# Substitutions in an antibody Fv against AclJ

Target, AclJ from Actinomycetes: MSPMMYLPDEEDPDTIYVFASKAGAPTNPDWYYNLVTAGEAEIERGTEQYAVTVGEVTGEERDLLFAEQARRYPGFADYAEKTAGIRTIPVLALRRR

Starting Fv, numbered sequentially along each chain: VH: EVQLVESGGGLVQPGGSLRLSCAASGFDIEDYSIHWVRQAPGKGLEWVAEFIPFYDFIYYADSVKGRFTISADTSKNTAYLQMNSLRAEDTAVYYCARMYREGFLFFGEPNGDYWGQGTLVTVSS VL: DIQMTQSPSSLSASVGDRVTITCRASQSIGNDLAWYQQKPGKAPKLLIYSASSLESGVPSRFSGSRSGTDFTLTISSLQPEDFATYYCQQQYNYIITFGQGTKVEIK

The two are predicted to dock like this:
């Protein structure tokens, strides 16, 4: 299972963010661990297929990105509520290589 | 080729119910946001509902909340709009659509904008 | 809800004219605005997404621009096939809102 939604970076068209929400489940999805371990992947975005590097976003920056995704789709806020006290939903930056 | 085909429209009395279908081909509806948009005769476009099956996100316009239910059967690649407690102001052509939205199709088909041809619902005594 | 106020409600123009249609959003929506064309008896067709990006297969005489919360669709040289109703649409969040439409009639 792969992520289906992303948040584009406001200024860098070569950077997108993905959210390991797994519908609010108490554990991270397998694709999160696979991407972090590999440090790279190939993605399809629109009509393009290209290589990316993987970076995990943490702290305040992670919180701001998650808040923006939850503003776009409130269901992400519901996922955060379901995981409160259990896990922090990871955010990964995917940057075009 | 992406296609969306609506069906199930017809004449119904106020207070009645109808279920509209949106049969999709050329893509899996589980992977996309599916919308219903309606247009009353001679009037503009009004968004009605959105379903994103992959995330189980469902959103409704205030005008239909509590009366309409959007759903999907992914095994039939079909979305539905169950319309209950119908009113005269619900009379419209109902379109289903897969709209262009930034932030989707990470590992899928190219983003695009696809609409059905619509199905007419007439609510009249 | 984000309200989209579209003007004018209708206009008449000659082939070759430059046509301008505007939408104003009731709050900031960034560039999350689309323009649709609809001909009688047909589904809407996307022209412009993200305020200014031209959809594939749409003639280059169509363009979109933004100034703050004001958005403009321009047809640089009106053609007979451009006789239609035009709608703006905001996509800022999970709720979709359309303008009330602008009917373009050829003189």

All structures and outcomes here are computed predictions, not experimental measurements.

## Heavy Y59->L

Heavy Y59 rests on target P74 and hydrogen-bonds to the G75 backbone. Does leucine here help or harm binding?

Result: It harms predicted binding severely, so the starting design remains the current lead. The variant cannot be placed reliably on the target. Leucine lacks tyrosine's reach and hydroxyl, which may explain the loss.

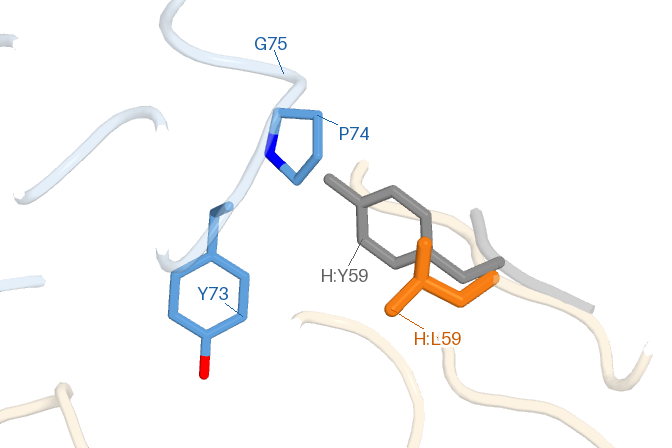
Heavy Y59->L overlaid on the earlier pose, with the old side chain gray, the new one orange and target Y73, P74 and G75 blue. Only one of the repeated predictions is pictured each time, with dashes for its possible hydrogen bonds; the description keeps to bonds found in a majority of the models.

## Heavy F107->S

Heavy F107 lies against target I43. Is the serine variant better, worse or tied?

Result: A predicted tie, and the current lead stays. Serine only grazes target E44, suggesting that the ring's contact contributes little.

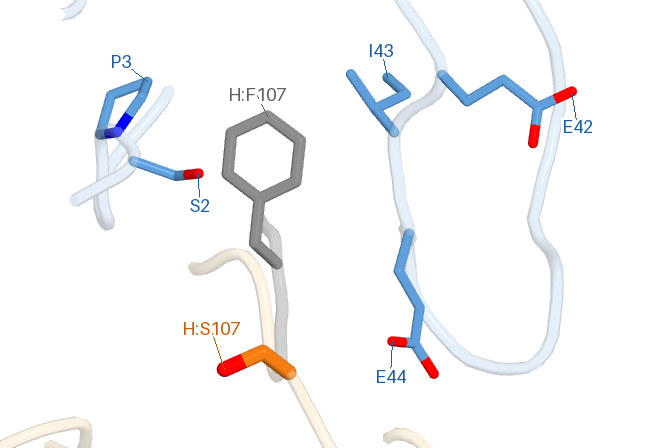
Heavy F107->S near target I43 and E44.

## Heavy Y55->E + light G30->R

Heavy Y55 contacts target M4, M5 and Y79, hydrogen-bonding to both methionine backbones. Light G30 has no stable contact. Is this pair likely to reinforce the interaction?

Result: Yes, it is predicted to, and the variant becomes the current lead. Heavy E55 gives up the methionine backbone bonds but adds a side-chain hydrogen bond to target Y79. Light R30 forms salt bridges with target E10 and E68, plausibly outweighing repulsion from nearby R72. Neither substitution can be credited alone.

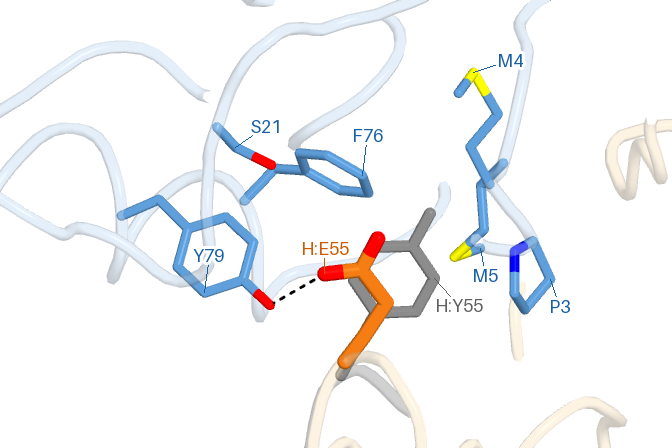
Heavy Y55->E among target M4, M5 and Y79.

## Heavy G103->K

Heavy G103 hydrogen-bonds to target Y6, backbone to backbone. Does lysine help or harm?

Result: Neither, really, in the prediction, so it is not adopted. Lysine keeps that bond and touches target P8, but sits near the like charge of R72. Heavy E102 loses its salt bridge to target R45, while light Y92 gains contact with target R72. Gains and losses may cancel.

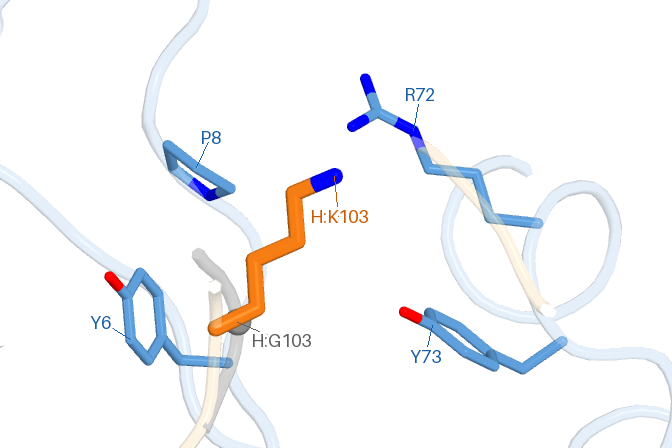
Heavy G103->K beside target Y6, P8 and R72.

## Heavy E55->W + heavy F57->Y

Heavy E55 hydrogen-bonds to target Y79, while heavy F57 nestles among target M5, Y73, G75, F76 and Y79. Is this variant better, worse or tied?

Result: Far worse as modelled, and the current lead holds. Heavy W55 touches target P3, M4 and M5 but loses the Y79 bonds. Heavy Y57 bonds to target Y79 yet leaves G75 and F76, and heavy I52 and F54 lose target M5. The added bulk may disrupt a closely fitted patch.

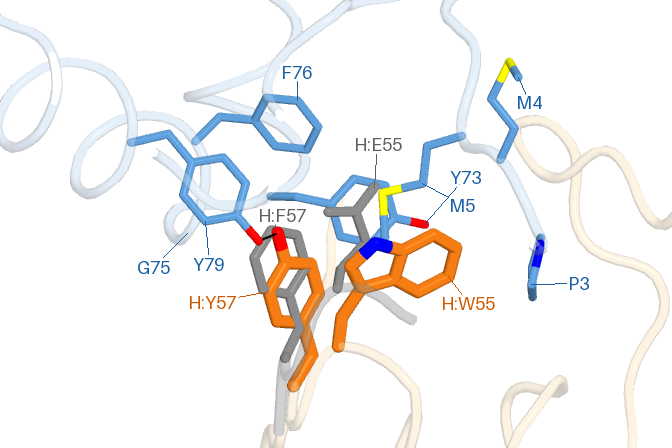
Heavy E55->W + heavy F57->Y around target M5, F76 and Y79.

## Heavy F107->I

In the current lead, heavy F107 leans on target M1. Is isoleucine likely to reinforce the interaction?

Result: No, predicted binding is left about as it is, and phenylalanine stays. Isoleucine contacts target M1 and S2, so the ring seems unnecessary here.

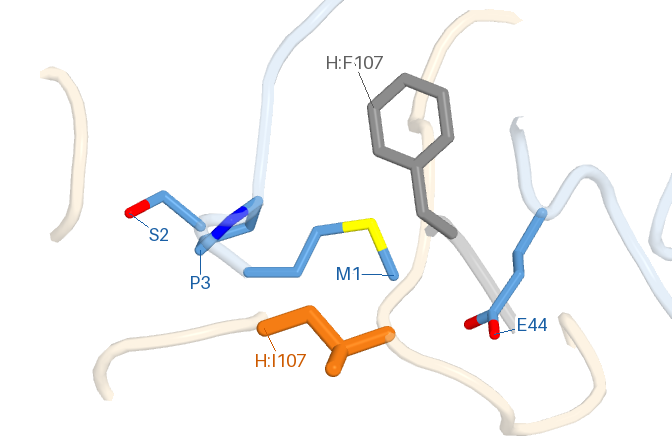
Heavy F107->I near target M1 and S2, with the earlier binder overlaid on the new pose.

## Heavy F107->L

The starting point is again heavy F107 against target M1. Does leucine help or harm?

Result: Neither, by the computation, and the current lead is unchanged. Leucine also reaches target M1 and S2. With serine and isoleucine faring alike, this position appears tolerant of size and polarity.

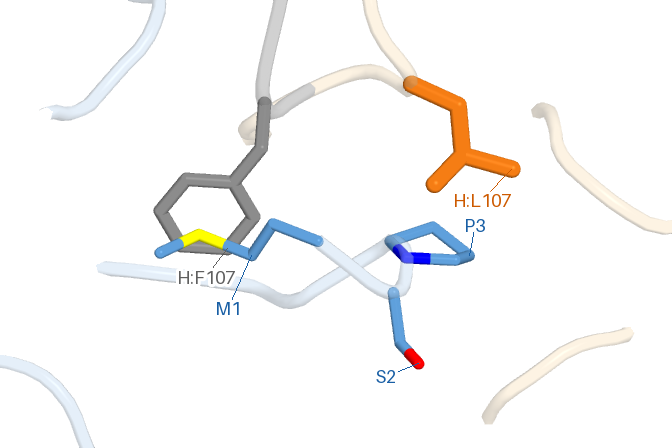
Heavy F107->L near target M1, S2 and P3, with the earlier binder overlaid.

## Light N93->I

Light N93 sits against target R72. Is the isoleucine variant better, worse or tied?

Result: Better in the prediction, making it the current lead. Isoleucine still touches target R72, and its hydrocarbon may suit arginine's nonpolar stem. Its neighbours gain too: light Q27 hydrogen-bonds to target R71, light R30 bonds to the target P8 backbone, and light Y92 settles against target R72.

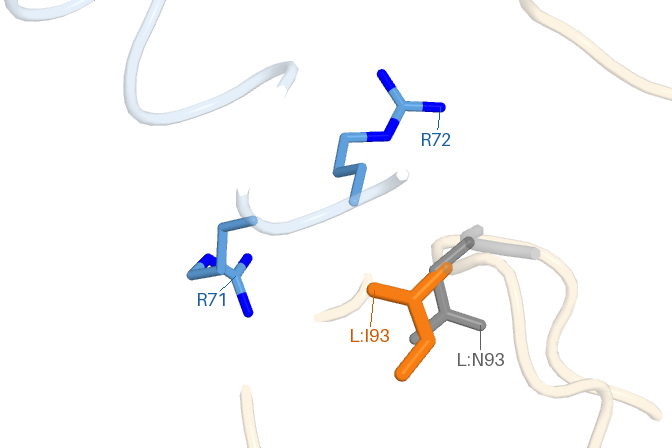
Light N93->I beside target R71 and R72.

## Heavy E55->P + heavy Y59->R + heavy F107->M

Heavy E55 bonds to target Y79, heavy Y59 engages target Y73 through G75, and heavy F107 covers target M1 through P3. Are these substitutions likely to reinforce the interaction?

Result: No, they are predicted to undermine it badly and are dropped. None of the new residues holds a stable contact, and heavy I52 and F57 lose target M5. Proline may distort the loop, and arginine may replace tyrosine's ring poorly. Given the tolerance at heavy 107, these two are the likelier causes.

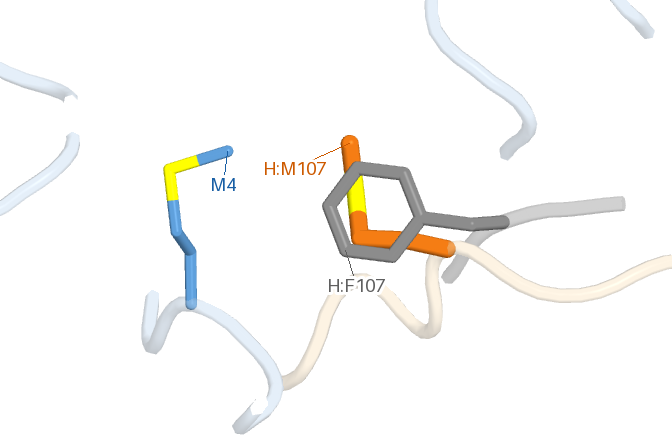
Heavy F107->M with target M4, with the earlier binder overlaid.

## Heavy F54->E + heavy F106->K + light Y94->M

Heavy F54 lies along target P3, M4 and M5, while heavy F106 just brushes target E44. Light Y94 touches target Y73 and P74 and shares a backbone hydrogen bond with R72. Does this combination help or harm?

Result: It harms predicted binding, and the current lead stays. Heavy K106 and light M94 keep their predecessors' contacts, but heavy E54 and I52 lose target M5, and light Q27 and R30 lose hydrogen bonds. Placing a charge against the greasy methionines is a plausible cause, though it is not tested alone.

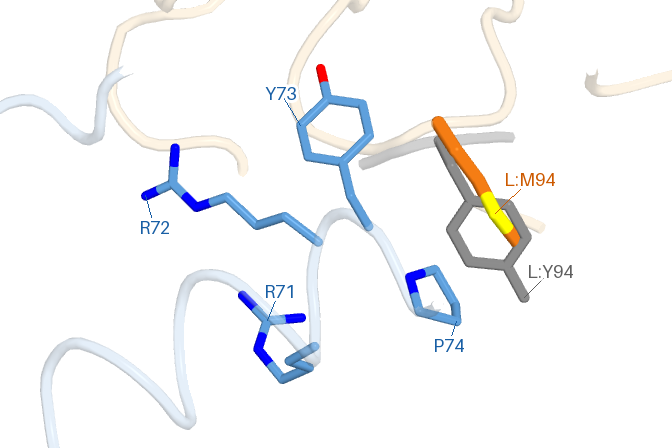
Light Y94->M beside target R72, Y73 and P74.

## Light R30->N + light Y94->P

Light R30 forms salt bridges with target E10 and E68, and light Y94 bonds to the target R72 backbone. Is this variant better, worse or tied?

Result: Worse as computed, so it is set aside. Short, neutral asparagine loses the salt bridges. Proline, lacking a backbone NH, touches target R72 and Y73 without the hydrogen bond. Heavy Y59 also lets go of target P74 and G75. Either substitution could be responsible.

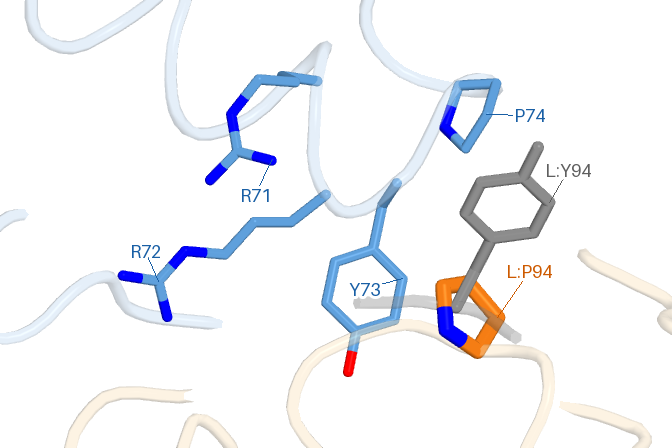
Light Y94->P beside target R72, Y73 and P74.

## Light Y92->A

Light Y92 hydrogen-bonds to target E68 and R72 and rests against the latter. Is alanine likely to reinforce the interaction?

Result: No, modelled binding hardly changes, and tyrosine stays. Alanine scarcely reaches target R72, and light Q27 loses its bond to target R71. The contacts do not explain why these losses cost so little.

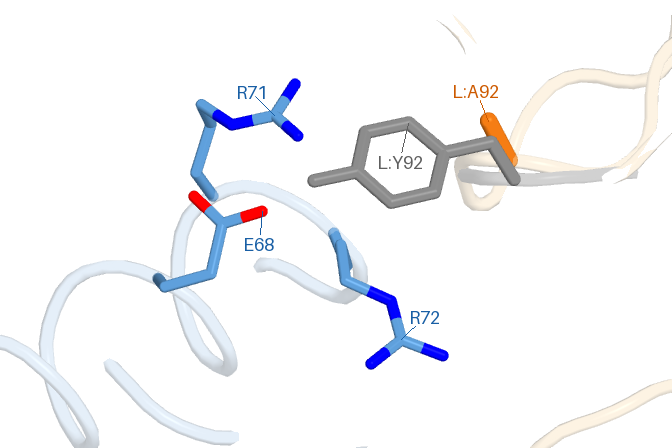
Light Y92->A near target E68, R71 and R72.

## Heavy F104->V + heavy F106->I + heavy F107->H + light Y94->A

Heavy F104 contacts target M5 and Y73, heavy F106 skims target E44, and heavy F107 covers target M1 through P3. Light Y94 engages target R72 through P74. Do these smaller side chains help or harm?

Result: They help predicted binding, and all enter the current lead. Heavy I106 tucks against target M4, Y6, I16 and I43, taking over the M4 backbone bond from heavy L105. Heavy V104 makes only glancing contacts, heavy H107 touches target M1, and light A94 keeps the backbone bond to target R72. Shedding bulk may let the heavy CDR3 loop fit the target's strands better, but no single substitution is isolated.

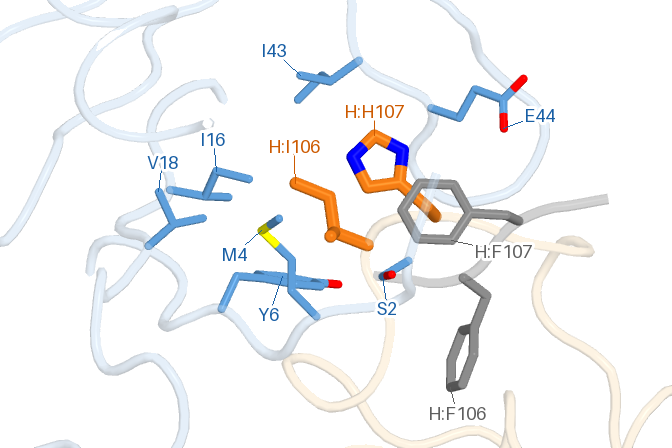
Heavy F106->I + heavy F107->H near target M4, Y6, I16 and I43, with the earlier binder overlaid.

## Heavy G103->I + heavy L105->Y + light Q91->H

Heavy G103 bonds to target Y6, heavy L105 touches target P3, and light Q91 has no lasting contact. Is this variant better, worse or tied?

Result: Better as modelled, and it becomes the current lead. Heavy I103 leaves target Y6 for P3. Heavy Y105 lies on target M1 and P3 and pairs backbones with E44, while light H91 only grazes target Y73. Elsewhere, heavy E55 gains a hydrogen bond to target S21. The heavy CDR3 loop seems to shift along the target's strands, which may explain the joint gain.

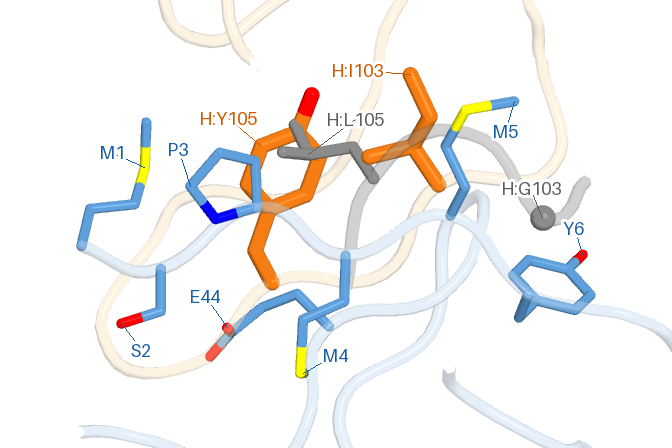
Heavy G103->I + heavy L105->Y near target M1, P3 and E44, with the earlier binder overlaid.

## Heavy Y32->N + heavy I103->K

Heavy Y32 rests on target M1, and heavy I103 on target P3. Is this pair likely to reinforce the interaction?

Result: No, it is expected to weaken it greatly, and the current lead stands. Heavy N32 finds no stable partner, heavy K103 merely brushes target M4 and Y6, and heavy Y100 and E102 lose hydrogen bonds to target Y6. Lysine ties with glycine at heavy 103 in an earlier variant, so lost nonpolar packing may matter more than added charge.

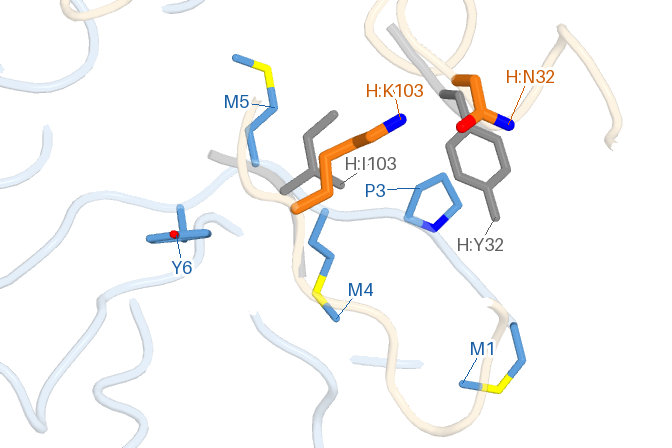
Heavy Y32->N + heavy I103->K near target M1, P3 and Y6.

## The resulting design

The best design overall is the heavy G103->I + heavy L105->Y + light Q91->H variant, predicted to bind far better than the start. It inherits heavy Y55->E + F104->V + F106->I + F107->H and light G30->R + N93->I + Y94->A.

Its sequence: VH: EVQLVESGGGLVQPGGSLRLSCAASGFDIEDYSIHWVRQAPGKGLEWVAEFIPFEDFIYYADSVKGRFTISADTSKNTAYLQMNSLRAEDTAVYYCARMYREIVYIHGEPNGDYWGQGTLVTVSS VL: DIQMTQSPSSLSASVGDRVTITCRASQSIRNDLAWYQQKPGKAPKLLIYSASSLESGVPSRFSGSRSGTDFTLTISSLQPEDFATYYCQQHYIAIITFGQGTKVEIK

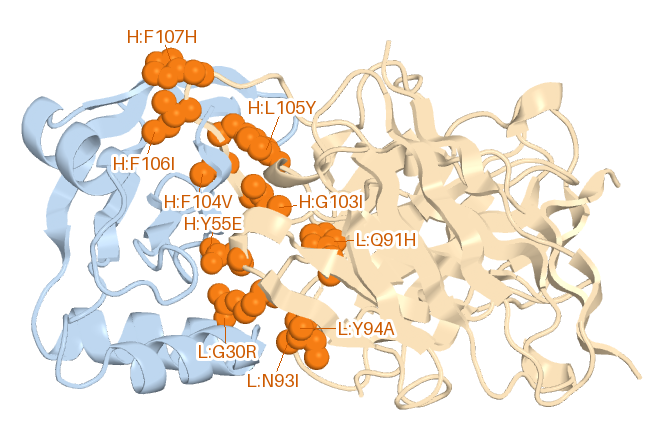
The whole complex, with AclJ pale blue, the binder pale orange and side chains that differ from the start as orange spheres.

## What AclJ wants from a binder

The predictions favor aromatic rings at heavy 54, 57 and 59, covering target P3, M5 and the helical residues from P74 to Y79. Glutamate suits heavy 55, where it hydrogen-bonds to target S21 and Y79.

Along the target's strands, they favor branched nonpolar side chains at heavy 103, 104 and 106 with tyrosine at 105, in a loop that pairs backbones with target S2, M4, Y6 and E44. On the light chain, they favor arginine at 30 near target E10, isoleucine at 93 against target R72, and an intact backbone hydrogen bond at 94, where alanine suffices. Heavy 107 and light 92 appear forgiving.

The predictions argue against leucine at heavy 59. Less certainly, since these substitutions come in groups, they disfavor charge at heavy 54 or 59, extra bulk at heavy 55 and 57, proline at heavy 55 or light 94, and polar replacements for heavy Y32 and I103.